Scientist: The target is an anti-sigma factor antagonist from an unclassified Spirochaetota bacterium, possibly just one domain: MDITISNQTDDMAIVSISGKFTIEDVHPFKDKTGPLIKDTMKTILMNLGEMEYIDSSGIGALILLTNSSKNLNIDLIIYNIQKEIMNVFKIAYLDKFFHIVPAAELKKAFPDIHL

The starting nanobody, numbered sequentially along its chain, is: DVQLVESGGGLVQAGGSLRLSCAASGFAFYIFNMYWGRQAPGKGREWVSGIGSFSDDTAYASSVKGRFTISRDNAKNTLYLQMNNLKPEDTALYYCVKAKGYSGDPEDIDLDFAYWGQGTQVTVSS

This is the structural model for those sequences.
């Protein structure tokens, strides 16, 4: 798994994940994303477009980040999720738990952000 | 800065109608689910209705179902509540509500973890 963090502003960041998100990746993910969970952050955009696979450990890490974001009033928004992974999320009702927005709509919402 | 400004309240006789509006700003309105809440005198805050961002899903408290209609105009960043066949028990301060973070179901919002507007008073006389 590769993870890239692009700080767009003092209160907005884009997190991009590529490859496979499994148990080996949970600790690096928490280390990279943990600093974003601060009281000055407003929006975290999660680009999952190059994430090819996620297991229960990766899903658990996303759930924890989502709950941590909610506790600080940070909007965590997922986009570009691949269809196969979205289908798994829908079966588990994670599409109701995660804020998942099509990239086109997200560009309308944040027109100054290079997605 | 999330801002929610309600209007359209007033005094109305039982059986009458009112249309509430909420002007929203400071967030990307159309990608969030939106809600109406109310607080009757001497009571706690109560969920009334919710509406989905993309799915047009709506949900209502059982006490208002069939009488109230929630709607939204995403181009105007405005949330509406059409209230018909009003009853004295509908007397309350009505609030536009946005979850802090994301709430993915129109009937599932943590009212203690949300932004609330200033409210608009609805008073229904007998």
């Amino acid at each position: 798994m590769d993870i890239t963090i692009s700080n767009q502003t003092d209160d907005m960041a884009i997190v991009s994940i590529s490859g496979k998100f499994t148990i080996e990746d949970v600790h690096p993910f928490k280390d990279k994303t943990g600093p974003l969970i601060k009281d000055t952050m407003k929006t975290i955009l999660m680009n999952l477009g190059e994430m090819e696979y996620i297991d229960s450990s990766g899903i658990g890490a996303l759930i924890l980040l989502t709950n941590s974001s909610k506790n600080l009033n940070i909007d965590l928004i997922i986009y570009n999720i691949q269809k196969e992974i979205m289908n798994v999320f829908k079966i588990a009702y994670l599409d109701k738990f995660f804020h998942i927005v099509p990239a086109a709509e997200l560009k309308k919402a944040f027109p100054d952000i290079h997605l | 800065d999330v801002q929610l400004v309600e209007s359209g309240g007033g005094l109305v006789q039982a059986g009458g109608s009112l249309r509430l509006s909420c002007a929203a700003s400071g967030f990307a309105f159309y990608i969030f689910n939106m809600y109406w809440g109310r607080q009757a005198p001497g009571k706690g805050r109560e969920w009334v209705s919710g509406i989905g961002s993309f799915s047009d899903d709506t949900a209502y408290a059982s006490s208002v179902k069939g009488r109230f209609t929630i709607s939204r105009d995403n181009a105007k960043n405005t949330l509406y509540l059409q209230m018909n066949n009003l009853k004295p028990e509908d007397t309350a301060l009505y609030y536009c509500v946005k979850a802090k973070g994301y709430s993915g179901d129109p009937e599932d919002i943590d009212l203690d973890f949300a932004y609330w507007g200033q409210g608009t008073q609805v008073t229904v006389s007998s």

Colleague: All structures and binding outcomes here are computer predictions, not measurements.

Scientist: What does F32S do in the nanobody's CDR1?

Colleague: It is predicted to destabilize the complex severely. F32 rests against the target's D75 and H99, and with serine no reliable binding arrangement emerges. Losing the ring's surface may contribute.

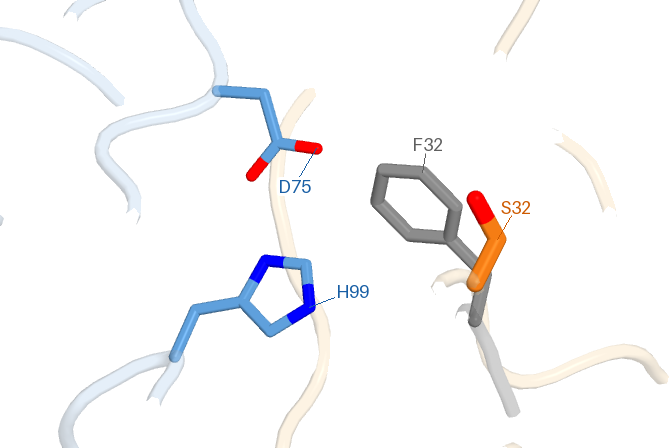
F32S beside target D75 and H99, with the old side chain gray, the new one orange and target residues blue. Dashes in these pictures mark polar contacts in a single prediction; the text follows the consensus of the predictions, so the two can differ.

Scientist: And G104S, in CDR3?

Colleague: The modelled interaction gets weaker. Glycine only grazes target K96, whereas serine presses against it and hydrogen-bonds to its backbone. But the binder's K100 and F113 lose contact with target N73 and N71, respectively, so the new bond may come at the cost of shifting the loop.

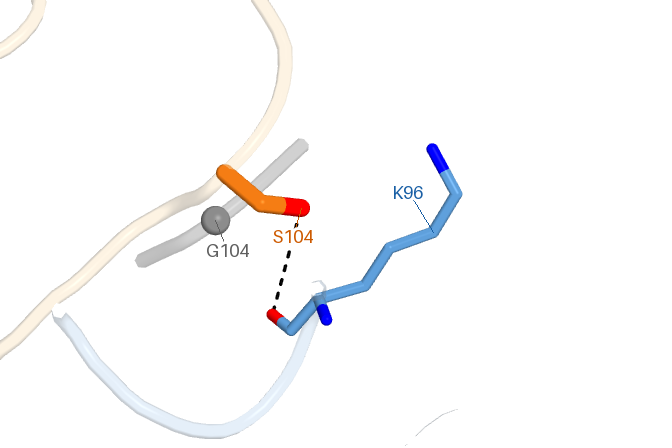
G104S near target K96.

Scientist: What about Y30K/Y102L together?

Colleague: The modelled interaction becomes far weaker, with no dependable fit. The binder's Y30 lies against target E105, K108 and A109, hydrogen-bonding to the backbone there, while Y102 covers target F97, F98 and H99. Both rings go at once, so neither swap can be blamed alone.

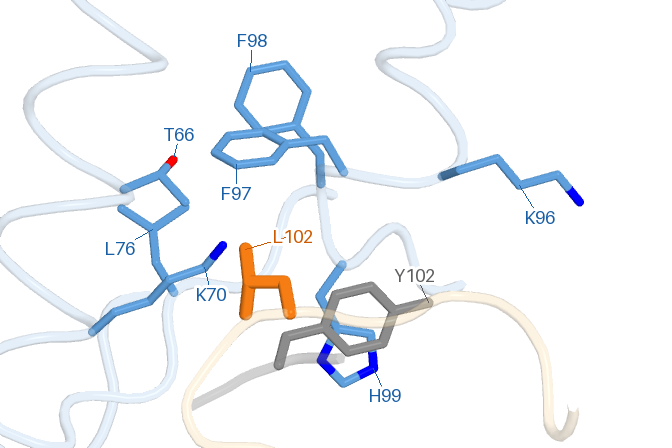
Y102L with target T66, K70, L76 and K96 through H99.

Scientist: And Y30D/Y102W at the same positions?

Colleague: This pair is predicted to stabilize the complex and becomes the current lead. W102 stays against target F98 and H99 and adds hydrogen bonds to the backbone of K96 and F98. D30 gives up tyrosine's contacts and brings a negative charge near target E105. Tryptophan therefore looks the likelier source of the gain, though this step doesn't isolate it.

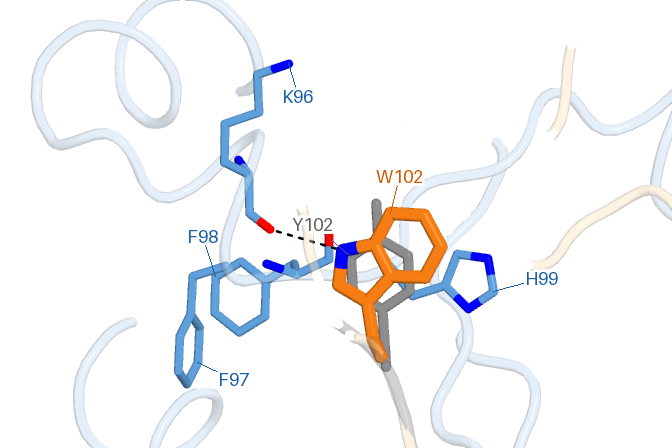
Y102W with target K96, F97, F98 and H99.

Scientist: How does that lead respond to I31V in CDR1?

Colleague: With a much weaker modelled interaction. Valine keeps the hydrogen bond from its backbone to target H99 and still meets V101, but no longer reaches A109. The binder's F113 also leaves target K70. Isoleucine's extra carbon probably helps fill this hydrophobic patch.

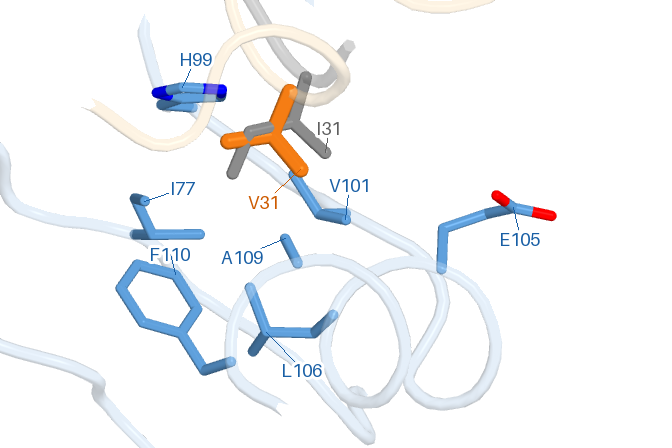
I31V among target I77, H99, V101, E105, L106, A109 and F110.

Scientist: What happens with F32N?

Colleague: The modelled interaction gets stronger, and the current lead now carries Y30D/F32N/Y102W. Asparagine only brushes target D75 and H99, where the ring sat snugly. Elsewhere, the binder's D57 in CDR2 gains a salt bridge to target K96, and F113 meets N73, suggesting a small repositioning. So the ring is dispensable here. The contacts don't explain why serine fares so differently, though that swap is made in the starting design.

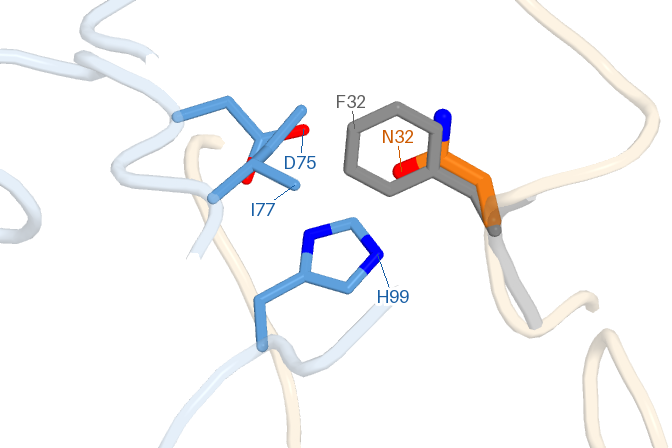
F32N beside target D75, I77 and H99.

Scientist: What does G104D give?

Colleague: A large predicted destabilization. Aspartate might seem a good partner for nearby target K96, yet no convincing complex forms. As with serine, the loop may need glycine's small size or backbone freedom.

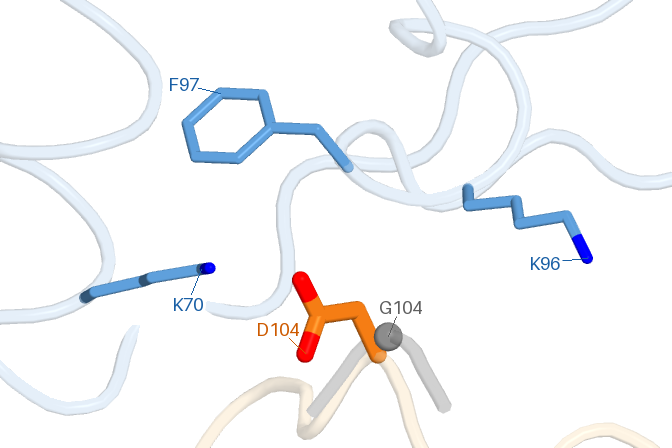
G104D near target K70, K96 and F97.

Scientist: And Y115T, at the end of CDR3?

Colleague: It sharply weakens the modelled interaction, leaving the binding arrangement uncertain. Tyrosine hydrogen-bonds to target N73. Threonine also has a hydroxyl, but is probably too short to reach.

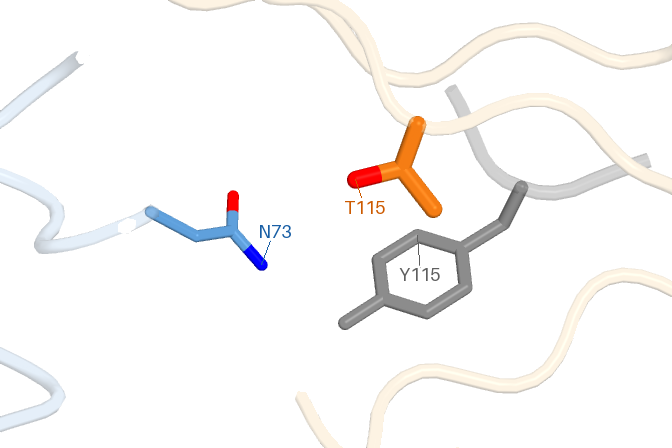
Y115T near target N73.

Scientist: Suppose we combine I31S/G104T?

Colleague: The complex is predicted to be far less stable, with no trustworthy fit. Serine removes the hydrophobic bulk facing target V101 and A109, while threonine adds a branched side chain beside K96. Either could be responsible.

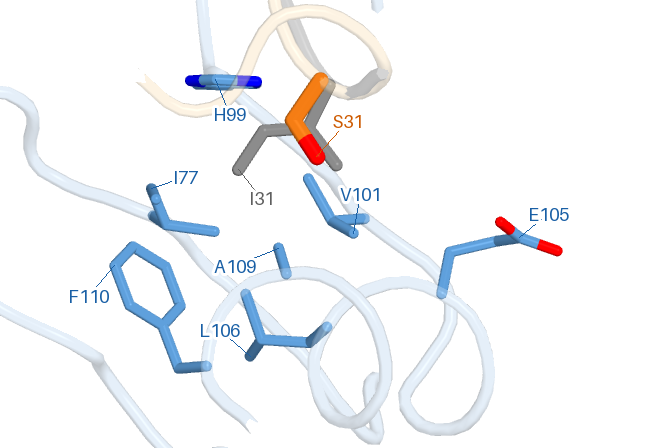
I31S, overlaid on the earlier design's pose, with target I77, H99, V101, E105, L106, A109 and F110.

Scientist: Then G104T alone?

Colleague: The modelled interaction again gets much weaker, and no reliable arrangement appears. This swap suffices for a large loss, so the previous step says little about I31S. Serine, aspartate and threonine all trail glycine, which points to a constraint on space or loop shape.

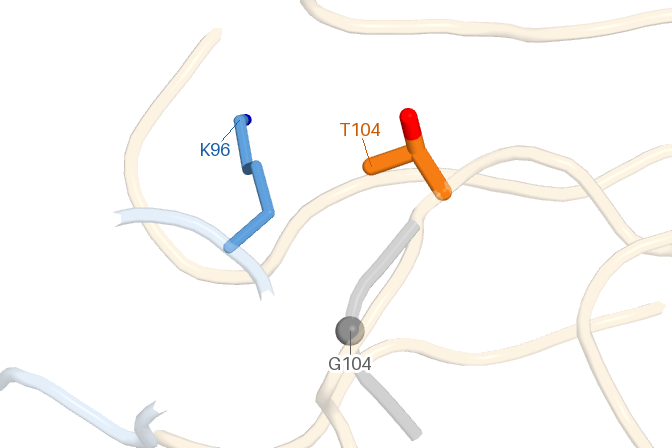
G104T, overlaid on the earlier design's pose, beside target K96.

Scientist: What about its neighbour, D105W?

Colleague: Predicted stability is essentially unchanged, so aspartate stays. Tryptophan keeps the contact with target K96 and adds F97, while the binder's F54 in CDR2 loses target V101. These changes may offset each other.

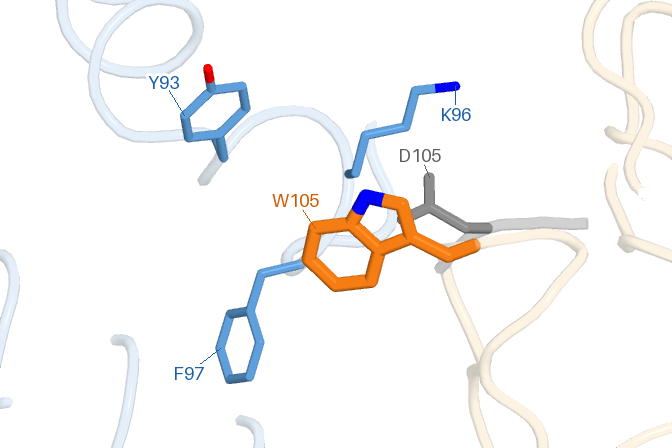
D105W with target Y93, K96 and F97.

Scientist: How does K100N fare in CDR3?

Colleague: It is predicted to destabilize the complex greatly. Lysine lies along target N73, which the shorter asparagine hardly reaches, and the binder's F113 loses N73 too. Lysine's length seems useful here.

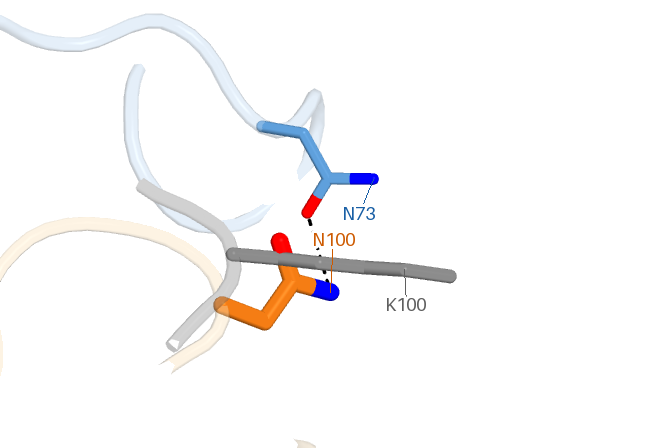
K100N beside target N73.

Scientist: And G101M, next door?

Colleague: The modelled interaction weakens drastically. Glycine's backbone hydrogen-bonds to target N73. Methionine instead leans on N73 and I74, and the binder's A28 gains target A109. But binder K100 and Y115 lose their links to N73, and W102 loses its bond to the target's K96 backbone. The added bulk appears to displace CDR3.

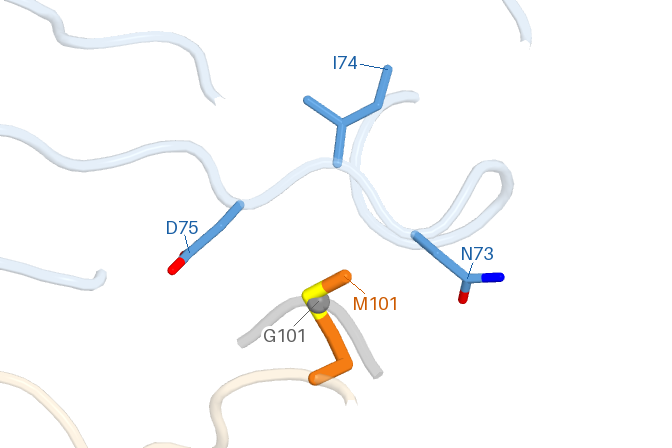
G101M with target N73, I74 and D75.

Scientist: Back in CDR1, what does D30R do?

Colleague: It strengthens the modelled interaction and joins the current lead. Aspartate has no consistent partner, whereas arginine forms a salt bridge with target E105 and lies along K108 and A109 in the same helix. The binder's A28 and I31 also gain target F110 and H99, respectively. Those gains apparently outweigh repulsion from K108. Whether lysine could do likewise is open, since it appears only alongside Y102L.

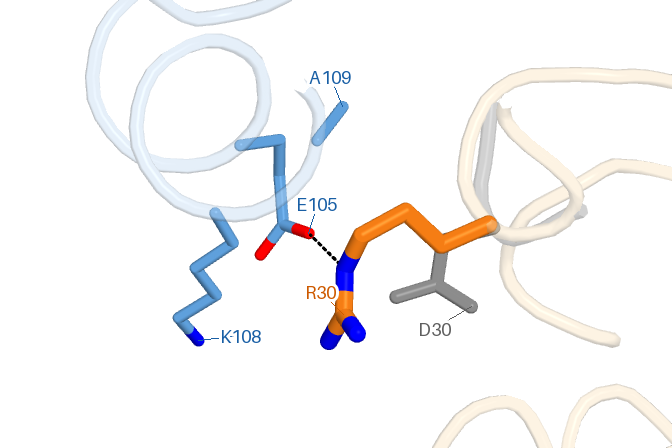
D30R with target E105, K108 and A109.

Scientist: What comes of N32F/D105T?

Colleague: The modelled interaction holds about level, and neither swap is kept. The restored ring meets target D75 and H99, threonine touches K96, and binder W102 gains a bond to the target's F98 backbone. Meanwhile, binder A28 and I31 lose target F110, and K100 loses N73. It looks like an even trade, though each swap's share is unknown.

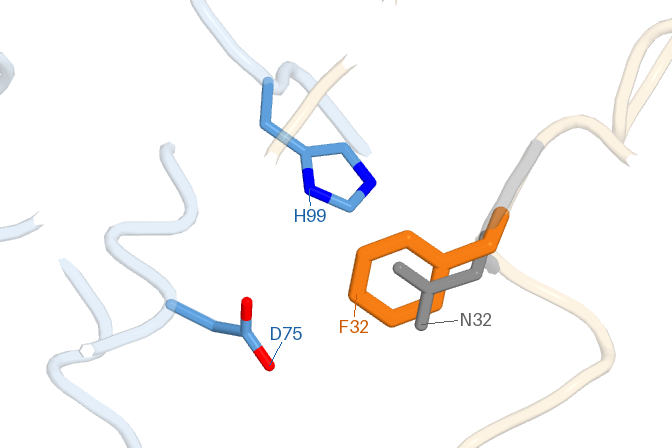
N32F beside target D75 and H99.

Scientist: And A28P in CDR1?

Colleague: It makes no real difference to predicted stability, so alanine remains. Proline keeps target F110 and adds A109, and the binder's W102 gains contact with target K70, but I31 loses F110. The contacts seem mostly redistributed.

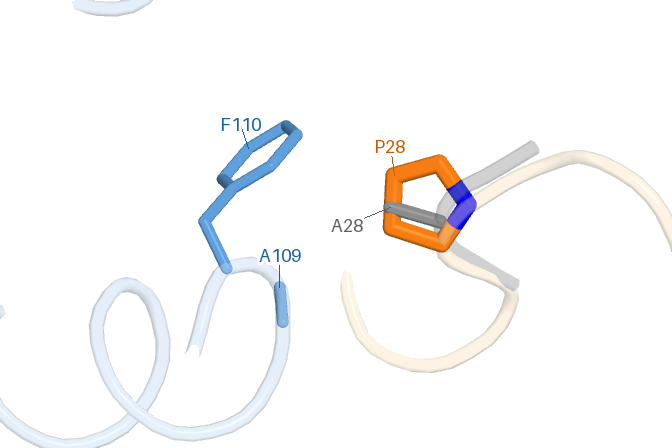
A28P with target A109 and F110.

Scientist: What about K100R/Y115F?

Colleague: Together they are predicted to destabilize the complex substantially. Both new side chains touch target N73, but phenylalanine lacks the hydroxyl for tyrosine's hydrogen bond. That would fit the Y115T result, although arginine could also contribute.

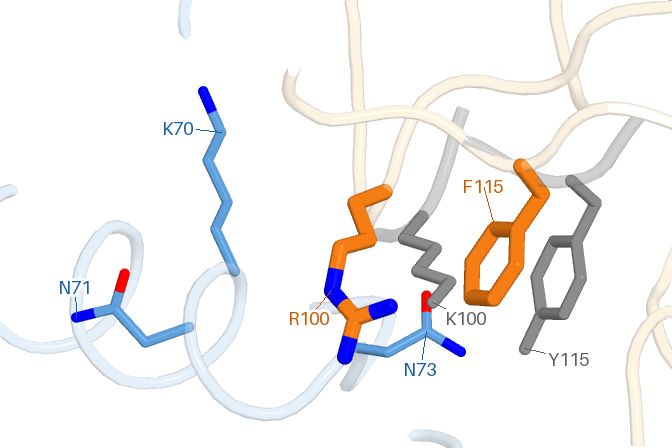
K100R/Y115F with target K70, N71 and N73.

Scientist: Which design comes out best overall?

Colleague: The one carrying Y30R/F32N/Y102W relative to the start, with a confidently modelled interface and much stronger predicted binding: DVQLVESGGGLVQAGGSLRLSCAASGFAFRINNMYWGRQAPGKGREWVSGIGSFSDDTAYASSVKGRFTISRDNAKNTLYLQMNNLKPEDTALYYCVKAKGWSGDPEDIDLDFAYWGQGTQVTVSS

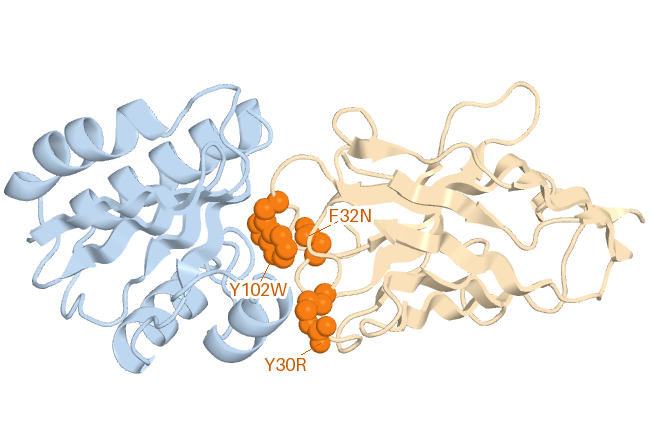
The whole final complex, with the target pale blue, the binder pale orange and side chains that differ from the start as orange spheres.

Scientist: So what does this target want from a binder?

Colleague: The predictions favor a CDR1 that matches the target's helix and the hydrophobic patch beside it. That means arginine at 30 to pair with target E105, and isoleucine at 31 against V101, A109 and F110, with its backbone bonded to H99. Asparagine serves at 32, where the design with it gains a salt bridge between binder D57 and target K96.

In CDR3, they favor a large aromatic at 102, probably tryptophan, to cover target F98 and H99 and hydrogen-bond to the neighbouring backbone. Target N73 is best held by the binder's long K100, the backbone of G101 and the hydroxyl of Y115.

Binder positions 28 and 105 tolerate the swaps tried, without predicted benefit. The changes to avoid are replacing the glycines at 101 and 104, shortening 31 or 100, putting serine at 32 and giving up tyrosine at 115. A new contact seems to help only when those around it survive.